An antibody Fv against a Sulfolobaceae esterase

The surface covered by this antibody is a mixed patch: aromatic rings and acidic and basic side chains lie close together on loops and the helix ends beside them. It belongs to an esterase from Sulfolobaceae, and the sequence shown may be only one domain of it.

Target sequence: MMEEDFNNLLYKNEALFRFMGIKFTKVEKGYAEVTLDYKEELTRIGGMLHGAIIFASMDYAGSYAVKSLGVKDAFTIQFNILFMKQMKEQPFKFVARVIRHTRKYAYVEIEAYSKGELSAKGSGVWHIINDKE

Starting binder, VH then VL: VH: EVQLVQSGRGLVRPGGSLRLSCAASGFTLGNYAMSWVRQGPGMGLEWVSTIFRRSGRAYYVDSVKGRFTISRDNSKDTLFLHMTSLRAEDTAVYYCAKMSVDPYGAYYSDSWGQGTLVTVSS VL: DIVMTQSPSTLSASVGDRVTITCRASQSIYDELAWYQQKPGKAPKLLMYKASELHTGVPSRFSGSGSGTEFTLTISSLQTDDFATYYCQKTGGVPYTFGPGTKVEIK

Co-folded model of the target and the binder:
Amino acid sequence: MMEEDFNNLLYKNEALFRFMGIKFTKVEKGYAEVTLDYKEELTRIGGMLHGAIIFASMDYAGSYAVKSLGVKDAFTIQFNILFMKQMKEQPFKFVARVIRHTRKYAYVEIEAYSKGELSAKGSGVWHIINDKE
Amino acid sequence: EVQLVQSGRGLVRPGGSLRLSCAASGFTLGNYAMSWVRQGPGMGLEWVSTIFRRSGRAYYVDSVKGRFTISRDNSKDTLFLHMTSLRAEDTAVYYCAKMSVDPYGAYYSDSWGQGTLVTVSS
Amino acid sequence: DIVMTQSPSTLSASVGDRVTITCRASQSIYDELAWYQQKPGKAPKLLMYKASELHTGVPSRFSGSGSGTEFTLTISSLQTDDFATYYCQKTGGVPYTFGPGTKVEIK
Repeated sequence: MMEEDFNNLLYKNEALFRFMGIKFTKVEKGYAEVTLDYKEELTRIGGMLHGAIIFASMDYAGSYAVKSLGVKDAFTIQFNILFMKQMKEQPFKFVARVIRHTRKYAYVEIEAYSKGELSAKGSGVWHIINDKE
Repeated sequence: EVQLVQSGRGLVRPGGSLRLSCAASGFTLGNYAMSWVRQGPGMGLEWVSTIFRRSGRAYYVDSVKGRFTISRDNSKDTLFLHMTSLRAEDTAVYYCAKMSVDPYGAYYSDSWGQGTLVTVSS
Repeated sequence: DIVMTQSPSTLSASVGDRVTITCRASQSIYDELAWYQQKPGKAPKLLMYKASELHTGVPSRFSGSGSGTEFTLTISSLQTDDFATYYCQKTGGVPYTFGPGTKVEIK
């Protein structure tokens, strides 16, 4: 499965991915789902996920939603997040959808869920890198 | 020397309550995540609960949520499991365990108490 | 939730045999797996963590391998001290689910 290949590649090569314990559970053209297990190291004082961890999870989801279009690579150039509710309880799920794209750019929307409840919403733009760049 | 010494066995009727204790020596209990793991008669190990060091947040296996509470008293280096609304299926040996963590946040139990038999029987 | 399974459930072997025990996860857990040994009437003991890292004081005849969804514990030459039940455990975030165990018995 495409998810398993991404997960193995990232786990081997990205210490942040390993540290966070991120897992892609679904990747389709322009779409990605990411889950995250609770680890104390990912929380702020109070026991909820740190905002930076929510951002990083959304960024991974968005980046691979874009890469699933068949491009070589993608870099985040702009991202906004609205934190609506504290994310305290598993499952933590992040869902990214490419809304529009051109040869050079993709606009992506991402939702974050804690125990099935929408807890954060983000949007951003990725720069698309095509072959041999 | 790391040691975990648990309270003695408990006998309790269904619906009853019991508090297990686990006294730590050779380390500062408040610096580590701590777990309870149980084993029914002739059964395998079942993770019951973990309390984390920094957040103090506790997690439970679904079958005990709302009935069991993990806690600790860091001034006495003692871990507790407060069990209420006990059922026959809660009959088990209960182990406390000290957890270590690798750099990537995976937790594993590297020291165990001797076990406390809890029997829930009419 | 991730389900942990083990095979075989029971294994009969003689001293000196090479023994292999398998643990499977229903979804990838990367290498976030620990192995424990338990003898009757005693608390479990940690053997390995991170799938293949031997815990301090564990004999080198024990080894572990695997990643993703399938893991093995191998005892290269079984000793009398090794007749026990072996459990795997998912360690990468709650719940810290155990496998059902593999009992290694004398043949």

Each chain is numbered sequentially from its first residue. In the starting complex, VH lies over target Tyr38 to Glu41, with CDR-H2 reaching Lys88 and Glu89, while CDR-H3 meets Arg18, Phe19 and Lys39. VL covers target Asn7, Tyr11, Ile22 and Lys23, and also touches Asp37, Lys39 and Gln90. The structures and the binding outcomes below are all computed, not measured; plausible as they may be, they are only predictions. Each variant was built on the incumbent, the best design so far.

1. Judged against the incumbent, VH F52I with VL D31L conferred much diminished predicted binding. In CDR-H2, Phe52 had packed against target Tyr38 and Glu40; in CDR-L1, Asp31 had hydrogen-bonded to and packed against target Tyr11. The variant's modelled placement was too uncertain to read new contacts. Isoleucine lacks an aromatic ring and leucine cannot hydrogen-bond through its side chain, so either loss may have contributed. The incumbent stayed.

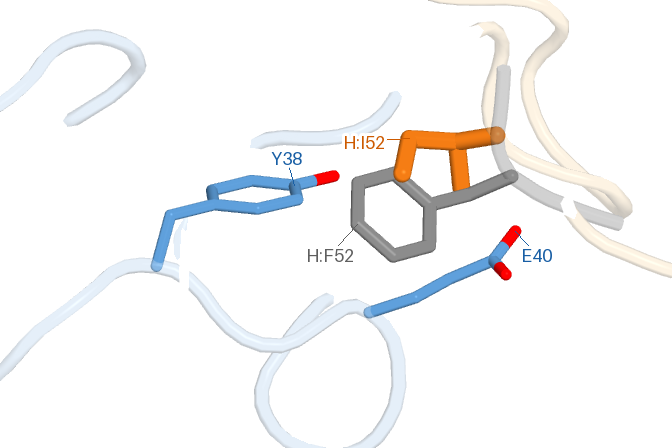
VH F52I near target Tyr38 and Glu40, with the old side chain in gray, the new one in orange and the target's residues in blue. Each close-up shows one of several predicted models, with close polar atoms joined by dashes; the text goes by what most predictions agree on, which may be fewer bonds.

2. Binding-wise, the variant carrying VH R57P and VH G105P was predicted to be improved. Arg57, in CDR-H2, had a salt bridge with target Glu89 and a hydrogen bond to the backbone of Lys88; Pro57 packed against both residues instead. In CDR-H3, Gly105 had made only slight contact, whereas Pro105 packed against target Phe19, Lys39 and Glu41. Proline's larger side chain may explain that added contact, but the two edits cannot be separated. Both were carried forward.

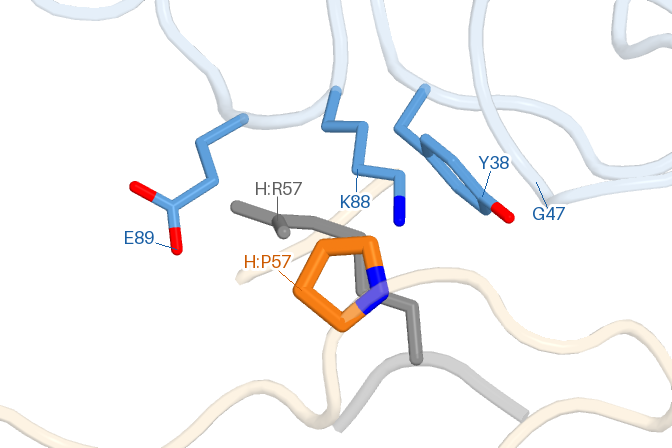
VH R57P near target Tyr38, Gly47, Lys88 and Glu89, with the old binder laid onto the new pose.

3. The short version for VH F52Y with VH Y104V: likely worse binding. Tyr52 kept the packing of Phe52 on target Tyr38 and Glu40. In CDR-H3, Val104 packed against target Phe19 and Glu41, but Pro105 lost its own packing on those residues, and VL Val94 lost a backbone hydrogen bond to target Gln90. The missing aromatic ring at 104 may have mattered, though the pair does not isolate it. The incumbent stayed.

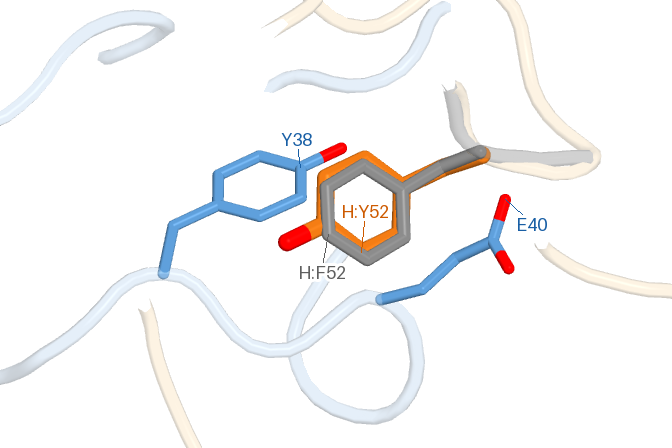
VH F52Y near target Tyr38 and Glu40.

4. VH F52V with VL G93R, and the predicted consequence for complex formation: a large loss. Phe52 had packed against target Tyr38 and Glu40, while Gly93, in CDR-L3, sat lightly beside target Asp37 and Tyr38. No dependable arrangement emerged for the variant, so its new contacts are unknown. Valine removes an aromatic ring and arginine puts a long side chain where there was none; either could be responsible. Neither edit was kept.

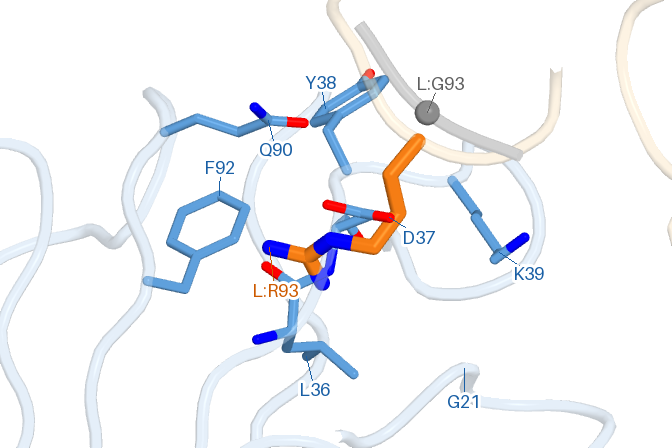
VL G93R near target Asp37, Tyr38, Lys39 and Gln90, with the variant laid onto the earlier design's pose.

5. Judged against the incumbent, VH S55T with VH P57R conferred diminished predicted binding. Thr55 gained a hydrogen bond to target Tyr38 and packing on Gly47. Arg57 regained its salt bridge with target Glu89 and its hydrogen bond to the backbone of Lys88. Elsewhere, VH Arg53 lost packing on target Glu40 and VH Tyr107 lost packing on Lys39. The added polar contacts do not explain the poorer result, and the incumbent stood.

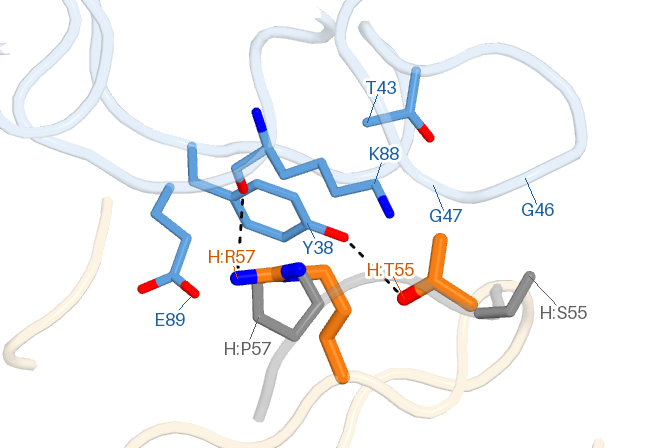
VH P57R and S55T near target Tyr38, Gly47, Lys88 and Glu89.

6. Binding-wise, the variant carrying VH R54K and VH Y107I was predicted to be severely impaired. Arg54, in CDR-H2, had packed against target Glu40 and made a backbone hydrogen bond to it. Tyr107, in CDR-H3, had hydrogen-bonded to target Glu41 and to the backbone of Glu40, besides packing on Lys39. The new complex could not be placed with confidence. Isoleucine cannot replace tyrosine's side-chain hydrogen bonds, a possible reason for the loss. The incumbent was retained.

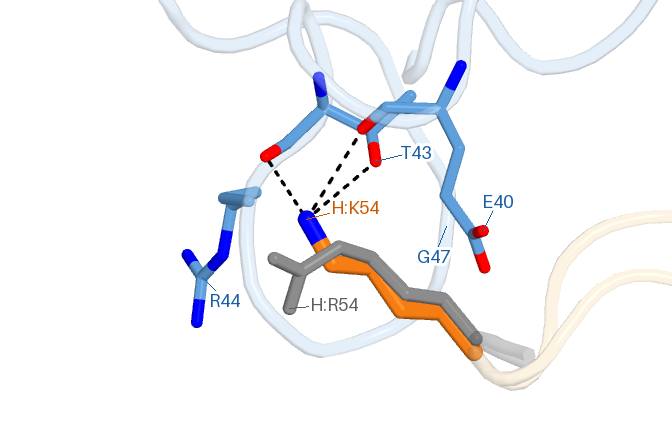
VH R54K near target Glu40, Thr43, Arg44 and Gly47.

7. The short version for VH V101A with VL Y30V: likely little or no change in binding. Residue 101, in CDR-H3, touched target Glu41 only lightly before and after. In CDR-L1, Val30 kept packing on target Tyr11 but lost Tyr30's contact with Asn7 and its hydrogen bond to the backbone of Ile22. Pro105 also lost packing on Phe19 and Glu41. Why these losses cost so little is not clear from the contacts. Neither edit was adopted.

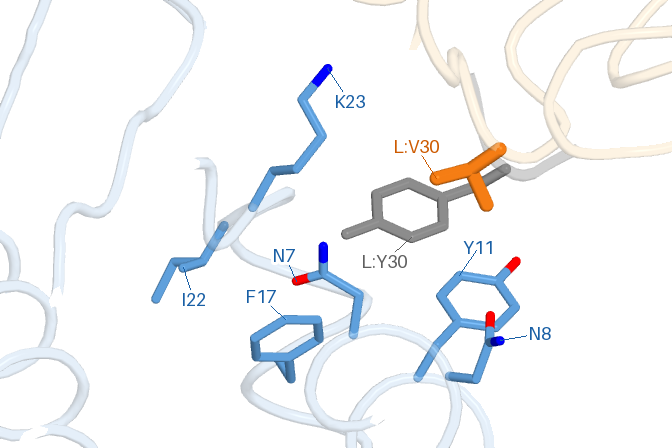
VL Y30V near target Asn7, Tyr11, Ile22 and Lys23.

8. VH Y59F with VL Q27D, and the predicted consequence for complex formation: about even. In CDR-H2, Phe59 still packed against target Tyr38 but lost Tyr59's packing on Gln90 and its hydrogen bond to the backbone of Lys88. In CDR-L1, Asp27 formed a salt bridge with target Lys23, which Gln27 had only brushed. The attraction between opposite charges may have offset the lost hydrogen bond. The incumbent remained.

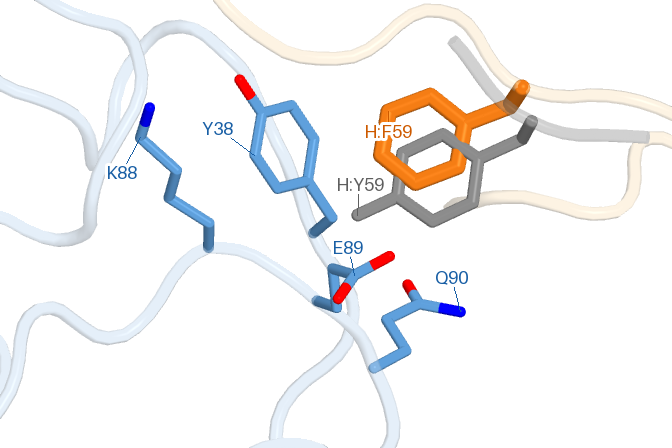
VH Y59F near target Tyr38, Lys88, Glu89 and Gln90.

9. Judged against the incumbent, VH R54S with VH P57A conferred little or no predicted change in binding. Ser54 kept the backbone hydrogen bond to target Glu40 but lost arginine's packing there. Ala57 touched target Tyr38 lightly and gave up proline's packing on Lys88 and Glu89. VL Glu32 also lost its salt bridge with target Lys39. The surviving backbone bond may have softened the change at 54. The incumbent was not replaced.

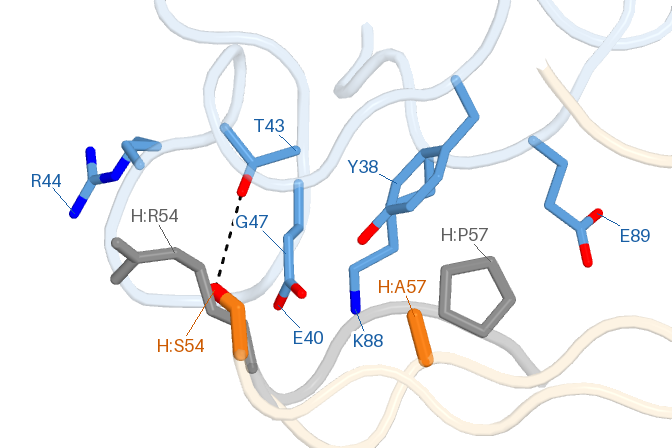
VH R54S and P57A near target Tyr38, Glu40, Lys88 and Glu89.

10. Binding-wise, the variant carrying VH R53W and VL Y30N was predicted to be impaired. Arg53, in CDR-H2, had a salt bridge with target Glu40; Trp53 kept packing and hydrogen bonds there, but no salt bridge. Asn30 retained packing on target Tyr11 while losing Asn7 and the bond to the backbone of Ile22. Tryptophan carries no positive charge to pair with glutamate, which may have contributed, although Y30N could have too. The incumbent was kept.

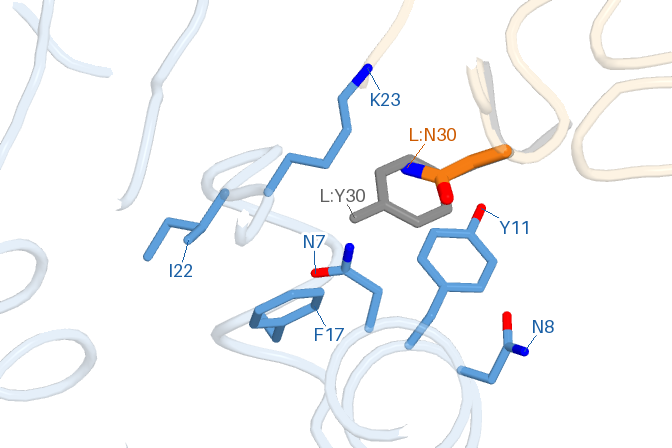
VL Y30N near target Asn7, Tyr11, Ile22 and Lys23.

11. The short version for VH Y107R with VL D31Y: likely far worse binding. Tyr107 had hydrogen-bonded to target Glu41 and the backbone of Glu40, and Asp31 had hydrogen-bonded to target Tyr11. The variant's pose was not trustworthy enough to show what replaced them. Arginine's positive charge might have been expected to suit this acidic spot, but charge alone evidently did not rescue the pair in the prediction. Both edits were dropped.

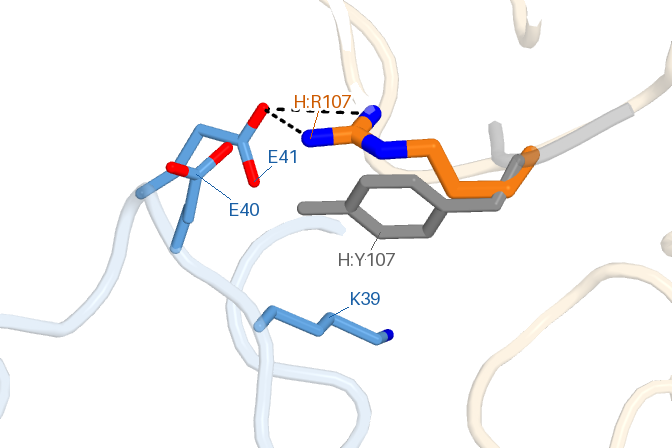
VH Y107R near target Lys39, Glu40 and Glu41.

12. VH Y59F with VL G93H, and the predicted consequence for complex formation: a large loss. Y59F had been roughly neutral beside Q27D, so suspicion falls on G93H without being proved. Gly93 had sat lightly against target Asp37 and Tyr38, and the new complex was too poorly defined to trace. Histidine, like arginine earlier, brings bulk to a glycine position, which may be hard to fit. The incumbent stayed.

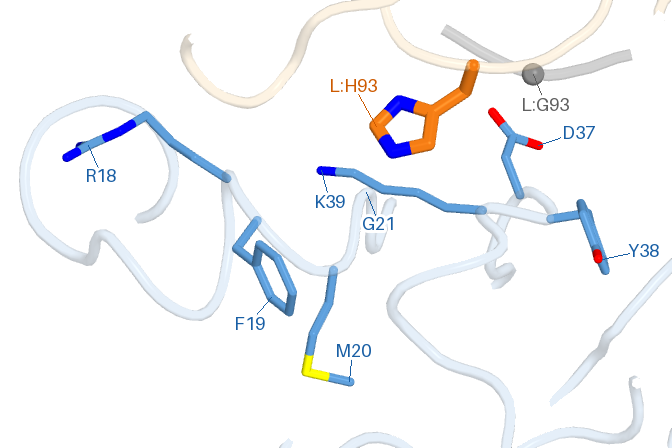
VL G93H near target Phe19, Asp37, Tyr38 and Lys39.

13. Judged against the incumbent, VH R53L with VH Y107F conferred much diminished predicted binding. Leu53 could not reproduce Arg53's salt bridge with target Glu40. Phe107 kept the ring of Tyr107 but lacked the hydroxyl needed for its hydrogen bonds to target Glu41 and the backbone of Glu40. Either loss could matter, and no reliable new pose was available to separate them. Neither edit went forward.

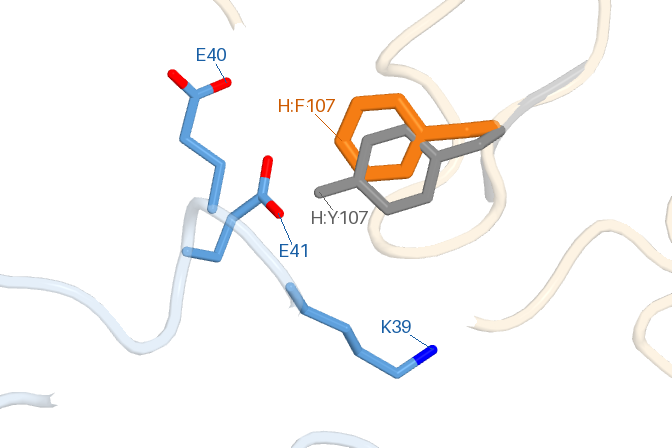
VH Y107F near target Lys39, Glu40 and Glu41, with the variant laid onto the earlier design's pose.

14. Binding-wise, the variant carrying VH G56I and VL G92R was predicted to be severely impaired. Ile56, in CDR-H2, still made only light contact with target Tyr38 and Gly47. In CDR-L3, Arg92 gained a salt bridge with target Asp37 and hydrogen bonds to the backbones of Gly21 and Ile22, but Gly92's backbone hydrogen bond to Lys39 disappeared. VL Ser28 and Tyr30 also lost hydrogen bonds. The mixed contacts do not explain so large a drop. The incumbent stayed.

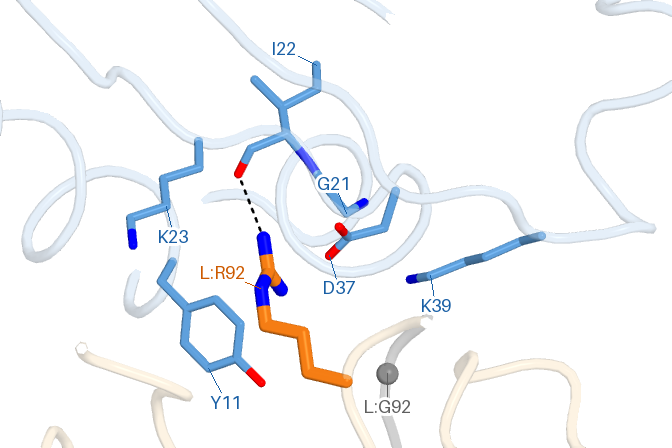
VL G92R near target Gly21, Ile22, Asp37 and Lys39.

15. The short version for VH S55T with VL V94P: likely better binding. Thr55 remained in light contact with target Gly46 and Gly47. In CDR-L3, Pro94 kept Val94's packing and backbone hydrogen bond at target Gln90 and added packing on Tyr38. VH Tyr104 gained packing on Phe19 and Lys39 and a hydrogen bond to the backbone of Phe19, while Pro105 lost packing on Phe19 and Glu41. Proline's nonpolar surface may suit Tyr38, but credit belongs to the pair. Both edits joined the incumbent.

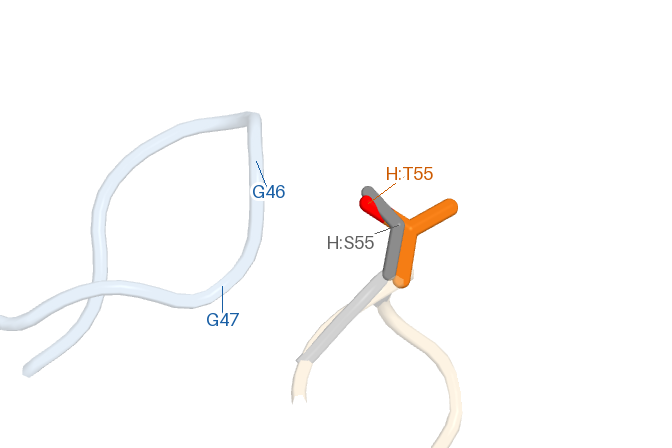
VH S55T near target Gly46 and Gly47.

16. VH R53H with VH Y104R, and the predicted consequence for complex formation: a loss. His53 kept hydrogen bonds and packing at target Glu40 but lost Arg53's salt bridges with Glu40 and Glu41. Arg104 held no lasting contact, whereas Tyr104 had packed against target Phe19, Lys39 and Glu41. Losing the aromatic ring may have weakened this area, though R53H may share the blame. The incumbent was unchanged.

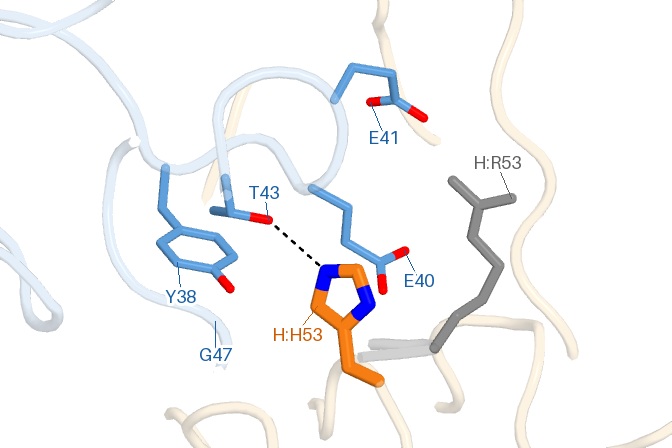
VH R53H near target Tyr38, Glu40 and Glu41.

17. Judged against the incumbent, VH Y59Q with VH Y104K conferred much diminished predicted binding. Gln59 only brushed target Gln90, losing packing on Tyr38 and hydrogen bonds to the backbones of Lys88 and Gln90. Lys104 only grazed target Glu41, losing Tyr104's packing on Phe19 and Lys39. Both edits removed aromatic rings, a plausible shared reason. Neither was kept.

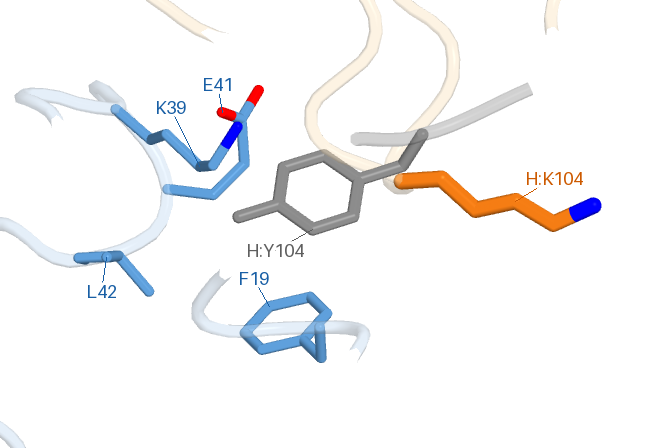
VH Y104K near target Phe19, Lys39 and Glu41.

The overall best was therefore the incumbent from variant 15, carrying VH S55T, R57P and G105P with VL V94P. It was predicted to bind far better than the start, with moderate confidence in its modelled interface.

Final binder, VH then VL: VH: EVQLVQSGRGLVRPGGSLRLSCAASGFTLGNYAMSWVRQGPGMGLEWVSTIFRRTGPAYYVDSVKGRFTISRDNSKDTLFLHMTSLRAEDTAVYYCAKMSVDPYPAYYSDSWGQGTLVTVSS VL: DIVMTQSPSTLSASVGDRVTITCRASQSIYDELAWYQQKPGKAPKLLMYKASELHTGVPSRFSGSGSGTEFTLTISSLQTDDFATYYCQKTGGPPYTFGPGTKVEIK

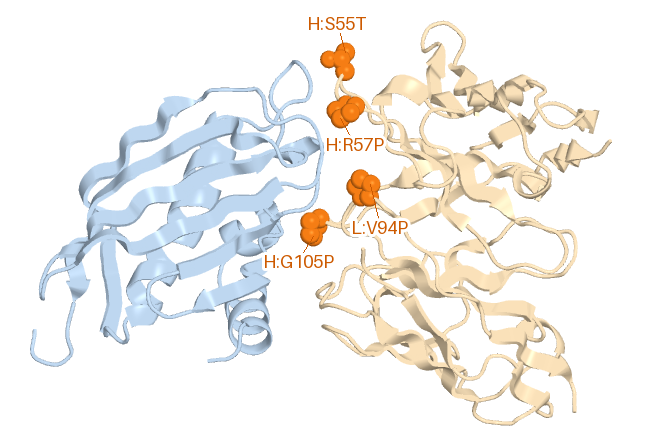
The whole final complex, with the target in pale blue, the binder in pale orange and the side chains that differ from the start as orange spheres.

What this target wants from a binder, as far as the predictions favor anything, is an aromatic and hydrogen-bonding VH surface over Tyr38 to Glu41. They favor an aromatic residue at VH 52, against target Tyr38 and Glu40, and tyrosine at VH 104, near Phe19 and Lys39. Tyrosine at VH 107 looks especially valuable: isoleucine, arginine and phenylalanine all appeared in severely weakened pairs. Arginine at VH 53 suits acidic Glu40 and Glu41, though every replacement came with a second edit. At VH 59 an aromatic ring seems sensible, since phenylalanine was tolerated in one pair.

Proline at VH 57 and 105 and at VL 94 is favored only as part of winning pairs, and alanine at 57 was tolerated once. Threonine at VH 55 appeared in both a losing and a winning pair, so its own value is unclear. VH 54 seems more forgiving, as serine there was nearly neutral in its pair. On VL, keeping Asp31 near target Tyr11 is prudent, while position 30 tolerated valine in one pair. Bulky side chains at VL Gly93 are best avoided, and arginine at VL Gly92 deserves caution, because a new salt bridge did not prevent a large predicted loss.